User: Which surface of this target does the nanobody cover? The target is a YD repeat-containing protein from Winogradskyella epiphytica, possibly just one domain.

Target: MLDRYTATYDGNGNITQLIDEEYINGNWELYGKDVYSYDANNRIIKTEYQIWNGSAWISDGLITYTIDANGNKTLFDRNL

Starting nanobody: QVQLQESGGGLVQPGGSLRLSCIASGRTGRIRHMGWFRQVPGKERTFVSGIERYAGPPYYVNSVKGRFTISRDRAKNTVYLQMNSLKPEDTAVYYCAAFAYSSNKYYWGQGTQVTVSS

This is the structural model for those sequences.
């Protein structure tokens, strides 16, 4: 199976979006998307996984990261 | 379909180290996250460590934090688990796992035995 990825970046060089396509029967078809969010210090605070339903991107999972009082990240709301 | 193949298990003394590898094949572009679970005979399979598809920090169960490090090589479709400072209680069959977009289940490898004993 052939796959390709297209990345989008913000002005600080952080990846904000990754779109996946699969090569099926002579065509590149949309399949998946990752959306990444960052705080003011460029630390990741959210990942959303999305799927293409033929007409729109819909959520397929959400992970939020919380930074504790010592600056350590914790993981919430994950599909593991 | 996604297939997973583990390697790197073995027998090691307490305080020793092992590095597990898991290579994914098939429709690997559909994988969201990968990780490691372990199972002791007579008990349920339990989560050890996970890593997101592209961005985000790795995740660990508390009992392995500071001793185990998960990493991922996307170009090789491979996830690694570096296990340091091993203890007898780490003895288990270690399974590679992958969760895919729109999936309602994990894909599993065959498992690799890790034994920590004198």
């Amino acid at each position: 199976m052939l796959d390709r990825y297209t990345a989008t970046y913000d002005g600080n060089g952080n990846i904000t979006q990754l779109i996946d396509e699969e090569y099926i029967n002579g065509n590149w078809e949309l399949y998946g998307k990752d959306v990444y969010s960052y705080d003011a210090n460029n630390r990741i605070i959210k990942t959303e996984y999305q799927i293409w339903n033929g007409s729109a991107w819909i959520s397929d999972g959400l992970i939020t990261y919380t930074i504790d009082a010592n600056g350590n990240k914790t993981l919430f709301d994950r599909n593991l | 379909q996604v297939q997973l193949q583990e390697s790197g298990g073995g027998l090691v003394q307490p305080g020793g180290s092992l590095r597990l590898s898991c290579i994914a094949s098939g429709r690997t572009g559909r994988i969201r996250h990968m990780g490691w679970f372990r199972q002791v005979p007579g008990k349920e399979r339990t989560f050890v460590s996970g890593i997101e598809r592209y961005a985000g920090p790795p995740y660990y169960v508390n009992s392995v934090k500071g001793r185990f490090t998960i990493s991922r090589d996307r170009a090789k479709n491979t996830v690694y688990l570096q296990m340091n400072s091993l203890k007898p209680e780490d003895t288990a069959v270690y399974y590679c796992a992958a969760f895919a977009y729109s999936s309602n289940k994990y894909y599993w490898g065959q498992g690799t035995q890790v034994t920590v004993s004198s």

Expert: It covers a face made mostly of strands, mixing acidic residues (D20, E22, D34, D60) with tyrosines (Y31, Y36, Y49, Y65) and aliphatic side chains (I15, L18, I63). Numbering is sequential along each chain rather than by an antibody scheme. All structures and outcomes here are computed predictions, and real binding may differ.

User: What do the nanobody mutations R32S+Y54F+Y106R do?

Expert: They are predicted to be harmless, with no gain, so the starting design stays. S32 gives up arginine's salt bridge to target D60, F54 trades target I15 for Y5, and R106 hydrogen-bonds to the backbone of target L80. The pose shifts, and binder R30 replaces R53 in pairing with target D34, which may compensate.

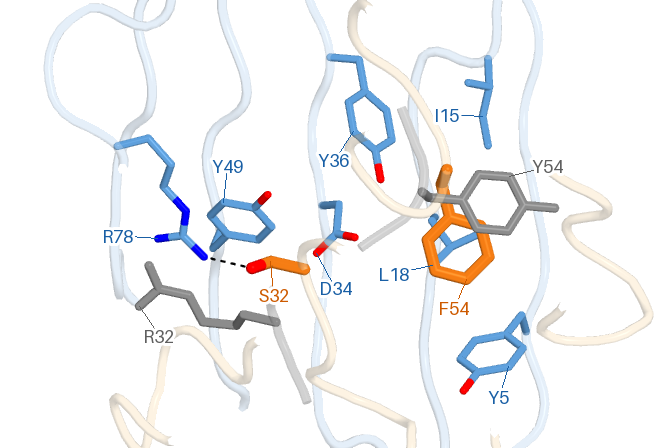
Y54F and R32S near target Y5, L18 and Y49, with old side chains gray, new ones orange and target residues blue. Each close-up shows one of several predicted models, with close polar atoms joined by dashes; the text counts only contacts that most of the models share.

User: And R30D+Y54G?

Expert: This candidate ranks worse, and its placement is uncertain. In CDR1, R30 pairs with target E22, which would probably repel aspartate. In CDR2, glycine removes the ring lying against target I15 and L18.

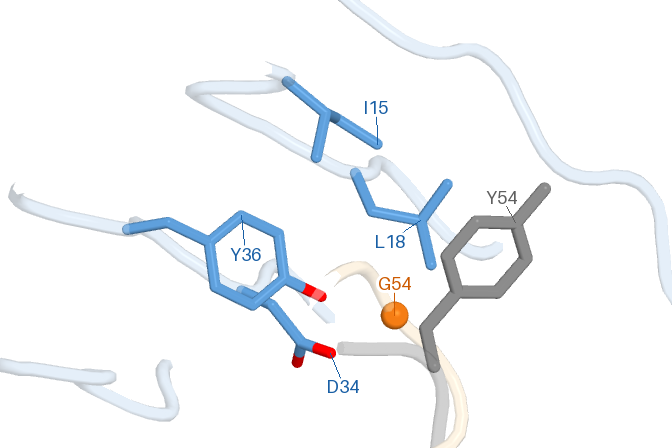
Y54G beside target I15, L18 and Y36.

User: What about R32L+H33S+Y101E?

Expert: Predicted affinity decreases, and no reliable complex emerges. In CDR3, Y101 nestles among target Y31, Y49 and I51 and hydrogen-bonds to target D34, an unpromising place for an acid. However, the binder's R32 salt bridge and H33 contact with target L80 are also at stake.

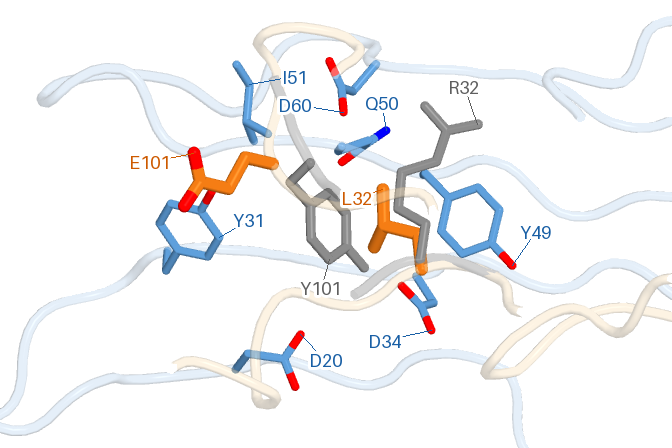
Y101E and R32L laid onto the earlier pose, near target Y31, D34, Y49 and D60.

User: How does R53N+Y59K+Y101G fare?

Expert: It is inferior by the score, without a dependable pose. It removes the Y101 ring, R53's charge beside target D20 and D34, and Y59's ring against target L75. Any of these could matter.

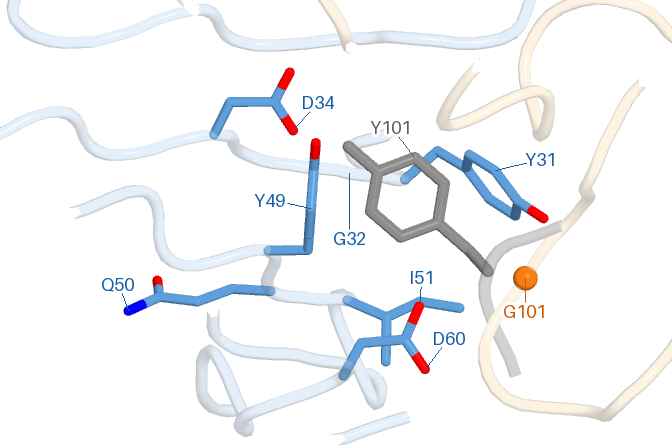
Y101G with target Y31, D34, Y49 and I51.

User: And R32K+S102G+Y106D?

Expert: Predicted affinity increases greatly, making this the best design so far, on which the next candidate builds. K32 keeps the bonds to target D60 and adds a backbone hydrogen bond to target Y49. G102 retains its backbone bond to target D60, while D106 leaves target L80 for a salt bridge with target R78. Binder H33 and E52 gain contacts too. Matched charges plausibly help, but no mutation is isolated.

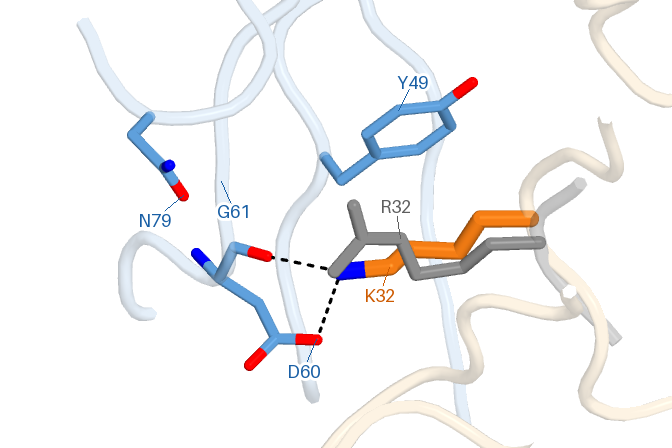
R32K beside target Y49, D60 and G61.

User: What does G29L+A55S do?

Expert: It is predicted to diminish binding. L29 reaches target M1 and D3, and S55 touches target Y36 as alanine does. The cost may lie elsewhere: binder R30 loses its hydrogen bond to target Y31, and binder P57 leaves target Y65.

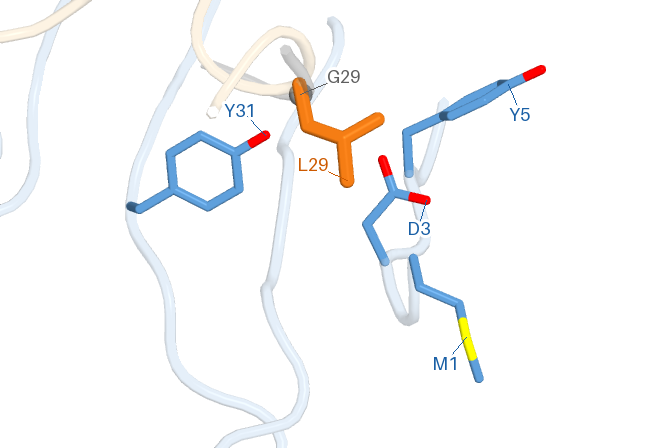
G29L near target M1, D3 and Y31.

User: How about K32Y+Y54L+Y59W?

Expert: That ranks far worse. Y32 abandons target D60 and hydrogen-bonds to target R78, L54 keeps the contacts with target I15 and L18, and W59 swaps target F76 for I44. Binder R27 and E52 lose bonds to target E22 and T47 respectively, so the bulkier rings may disturb the fit.

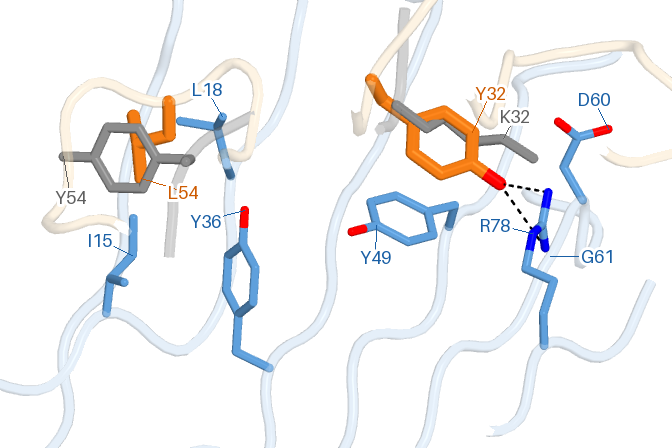
K32Y and Y54L with target I15, L18, Y49, D60 and R78.

User: And G56D+Y59F?

Expert: The pair is predicted to be very harmful. D56 only grazes the target, while F59 adds target I63 and K73 to its neighbours. Binder E52 loses its hold on target Y49 and I63. Losing glycine's flexibility might reshape CDR2, though either mutation could be responsible.

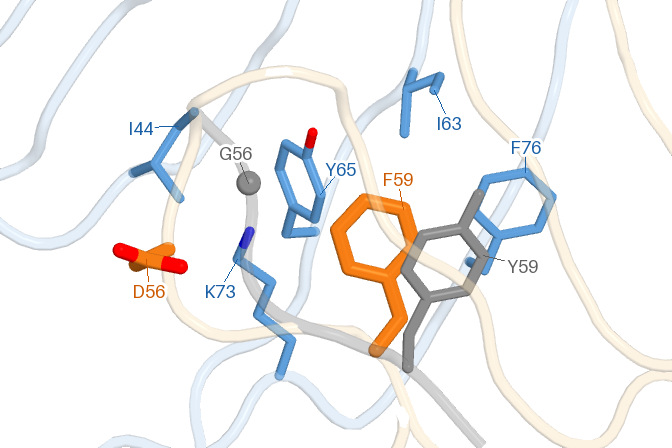
Y59F and G56D near target I44, I63, Y65 and K73.

User: What happens with A55G+G102T?

Expert: Predicted affinity decreases sharply, leaving the pose unresolved. Glycine removes the methyl group touching target Y36. Branched threonine may hinder the backbone bond to target D60 that both serine and glycine make at binder position 102.

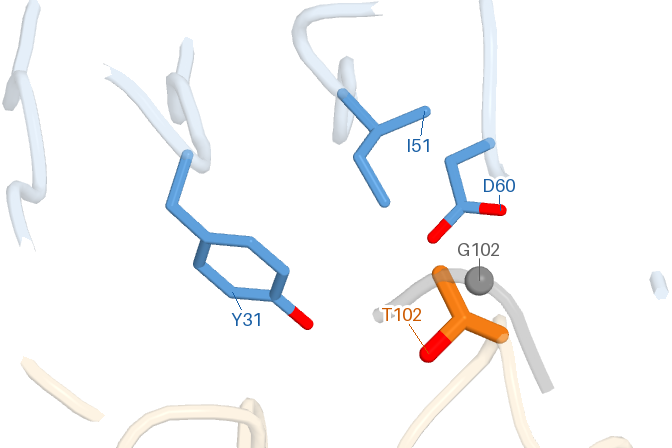
G102T beside target Y31, I51 and D60.

User: And E52T+F99Q?

Expert: This candidate is inferior by the score. E52 hydrogen-bonds to the hydroxyls of target T47, Y49 and Y65, whereas threonine, probably too short, makes only glancing contact. Q99 also trades phenylalanine's contact with target R78 for target L80.

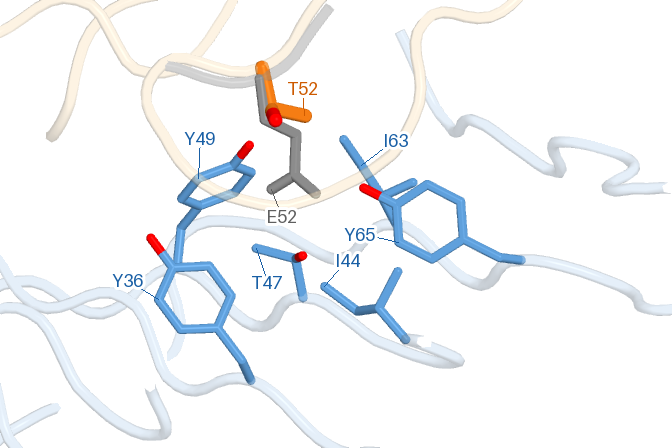
E52T among target T47, Y49, I63 and Y65.

User: What about G29F+R53F+F99W?

Expert: It is predicted to be harmful, and the pose moves. F29 merely brushes target Y31, and W99 stays against target R78. F53 finds no lasting partner where arginine pairs with target D20 and D34, suggesting that a ring suits this acidic patch poorly.

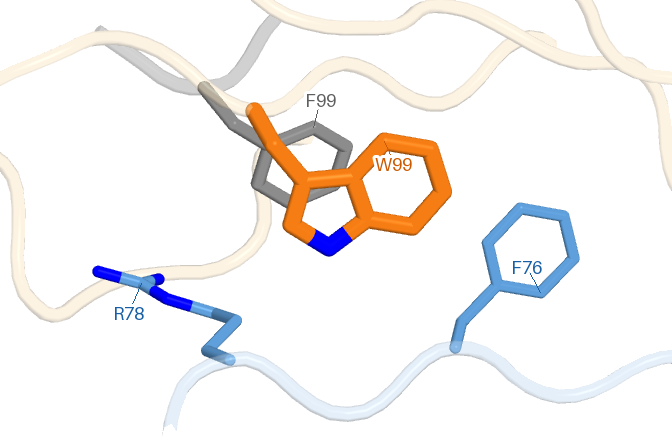
F99W beside target F76 and R78.

User: And R53Y+A55L?

Expert: That is far inferior by the score, with no trustworthy placement. Tyrosine removes the positive charge facing target D20 and D34, while leucine adds bulk beside target Y36. This pair alone cannot separate the effects.

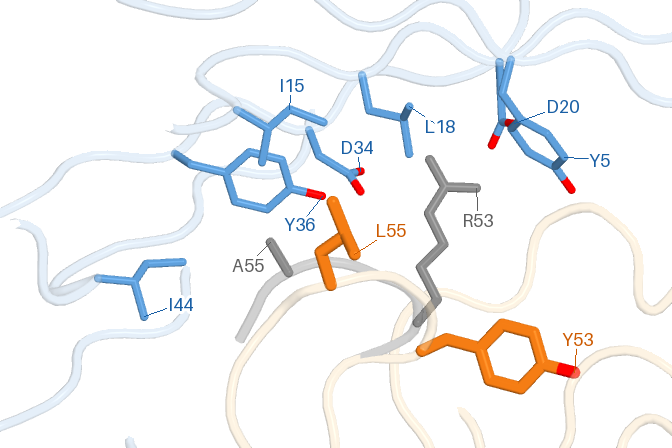
A55L and R53Y laid onto the earlier pose, near target D20, D34 and Y36.

User: How does K32Y+A55M compare?

Expert: It ranks about level, so the best design so far is unchanged. Y32 again exchanges target D60 for R78, while M55 keeps target Y36 and reaches target I15. Either the added hydrophobic contact offsets a loss, or K32Y contributes little to the earlier drop.

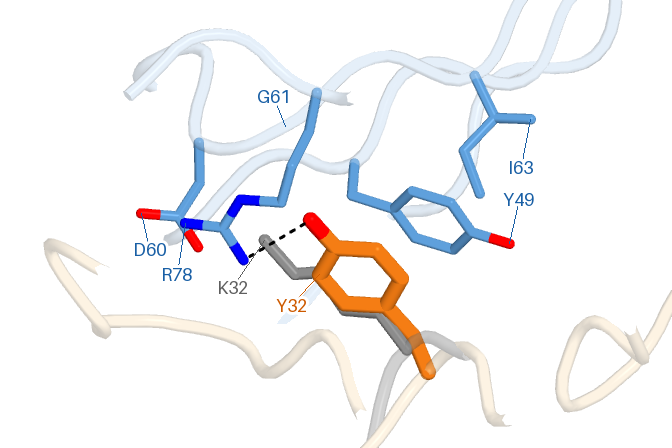
K32Y with target Y49, D60 and R78.

User: And E52T+R53G?

Expert: It is predicted to diminish binding severely, and the pose is undetermined. It shortens the side chain bonding to target T47, Y49 and Y65 and deletes the one facing target D20 and D34, probably leaving CDR2 poorly anchored.

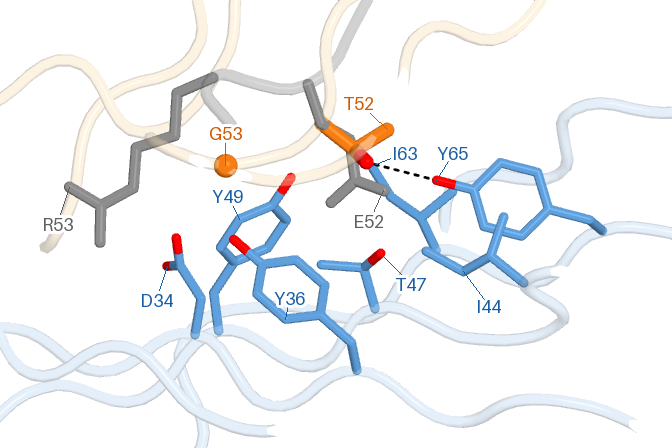
E52T and R53G near target D34, T47, Y49 and Y65.

User: What does Y54H+A55L do?

Expert: It is predicted to boost binding and is carried forward as the best design so far. H54 keeps target L18, trades target I15 for Y5, and hydrogen-bonds to target D20. L55 lies against target I15, Y36 and I44, a patch suited to a hydrophobic side chain. Leucine's fit here points to R53Y as the earlier problem. Yet binder R53 loses its salt bridges, so those particular bonds seem dispensable.

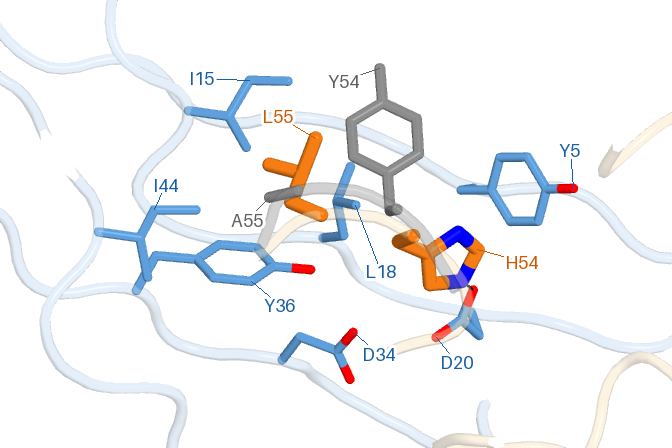
Y54H and A55L with target Y5, I15, D20, Y36 and I44.

User: And G29S+P57V+S103E on top of that?

Expert: Predicted affinity decreases. S29 adds a hydrogen bond to target E22, V57 adds contact with target I44, and E103, like serine, has no consistent partner. Binder E52, however, loses its bonds to target T47 and Y49, gaining one to target Y36.

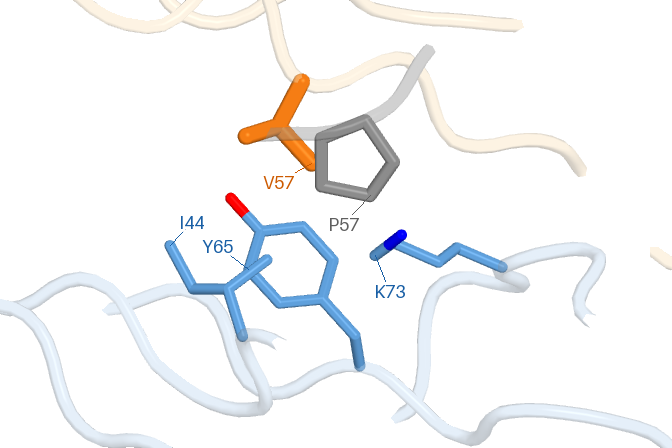
P57V beside target I44, Y65 and K73.

User: What about H33Y+P57V+S103E?

Expert: This ranks worse too. Y33 keeps target Y49 and I63 and adds L80, V57 again reaches target I44, and E103 remains unengaged. Binder E52 loses the same bonds, hinting that proline's rigidity helps position CDR2, though S103E is also shared.

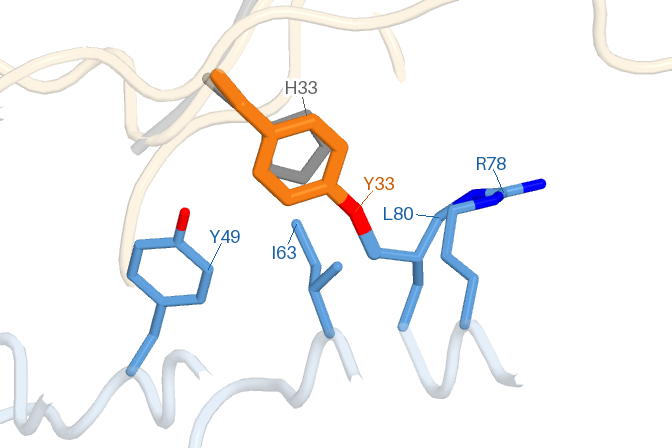
H33Y with target Y49, I63 and L80.

User: And G29S+H33Y+S103E?

Expert: The combination is predicted to be helpful and becomes the best design so far. S29 touches target D3 and hydrogen-bonds to target E22, while Y33 leaves target Y49 and spans the nonpolar target I63 and L80. E103 still has no stable contact. With proline retained, binder E52 keeps its bonds, implicating P57V in the previous two declines.

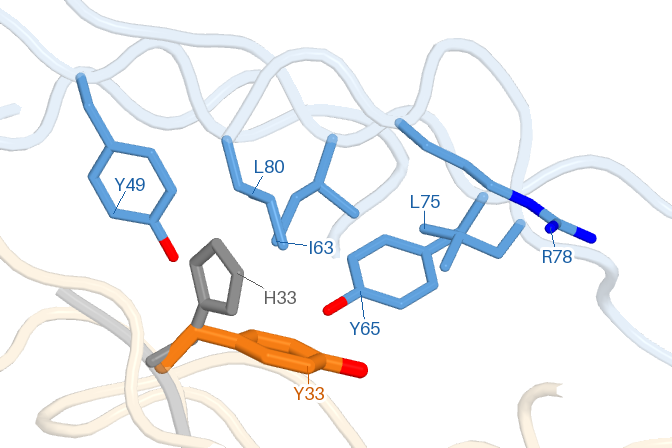
H33Y near target I63, L75 and L80.

User: Which design is best overall, and what does this target want?

Expert: That last candidate, which ranks far better than the start and has a confidently predicted interface. It carries G29S+R32K+H33Y+Y54H+A55L+S102G+S103E+Y106D.

Final nanobody: QVQLQESGGGLVQPGGSLRLSCIASGRTSRIKYMGWFRQVPGKERTFVSGIERHLGPPYYVNSVKGRFTISRDRAKNTVYLQMNSLKPEDTAVYYCAAFAYGENKDYWGQGTQVTVSS

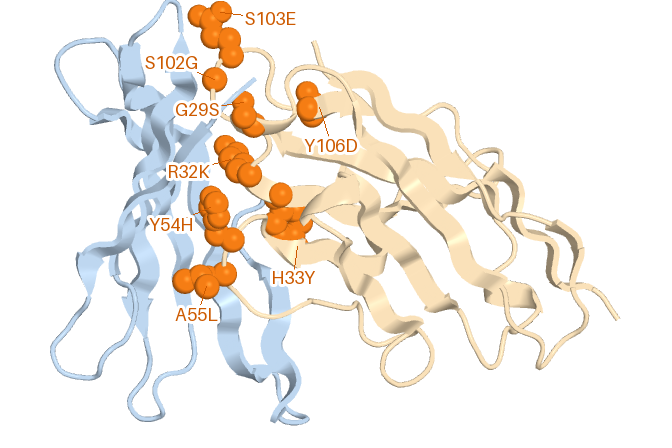
The final complex, with the target pale blue, the binder pale orange and side chains differing from the start as orange spheres.

The predictions favor positive or hydrogen-bonding side chains over the target's acids: binder R27, S29 and R30 at target E22, K32 at target D60, R53 at target D3, and H54 at target D20. Binder Y101 supplies a broadly packed ring and bonds to target D20 and D34, while the long, acidic binder E52 engages target T47, Y49 and Y65. Nonpolar patches suit binder L55, against target I15, L18 and I44, and binder Y33, against target I63 and L80. Glycine at binder positions 56 and 102 and proline at 57 appear to suit the loops.

The predictions disfavor shortening binder E52, replacing R53, Y59, Y101 or P57, and putting acids opposite the target's acids. Since the mutations come in groups, each of these preferences remains an inference.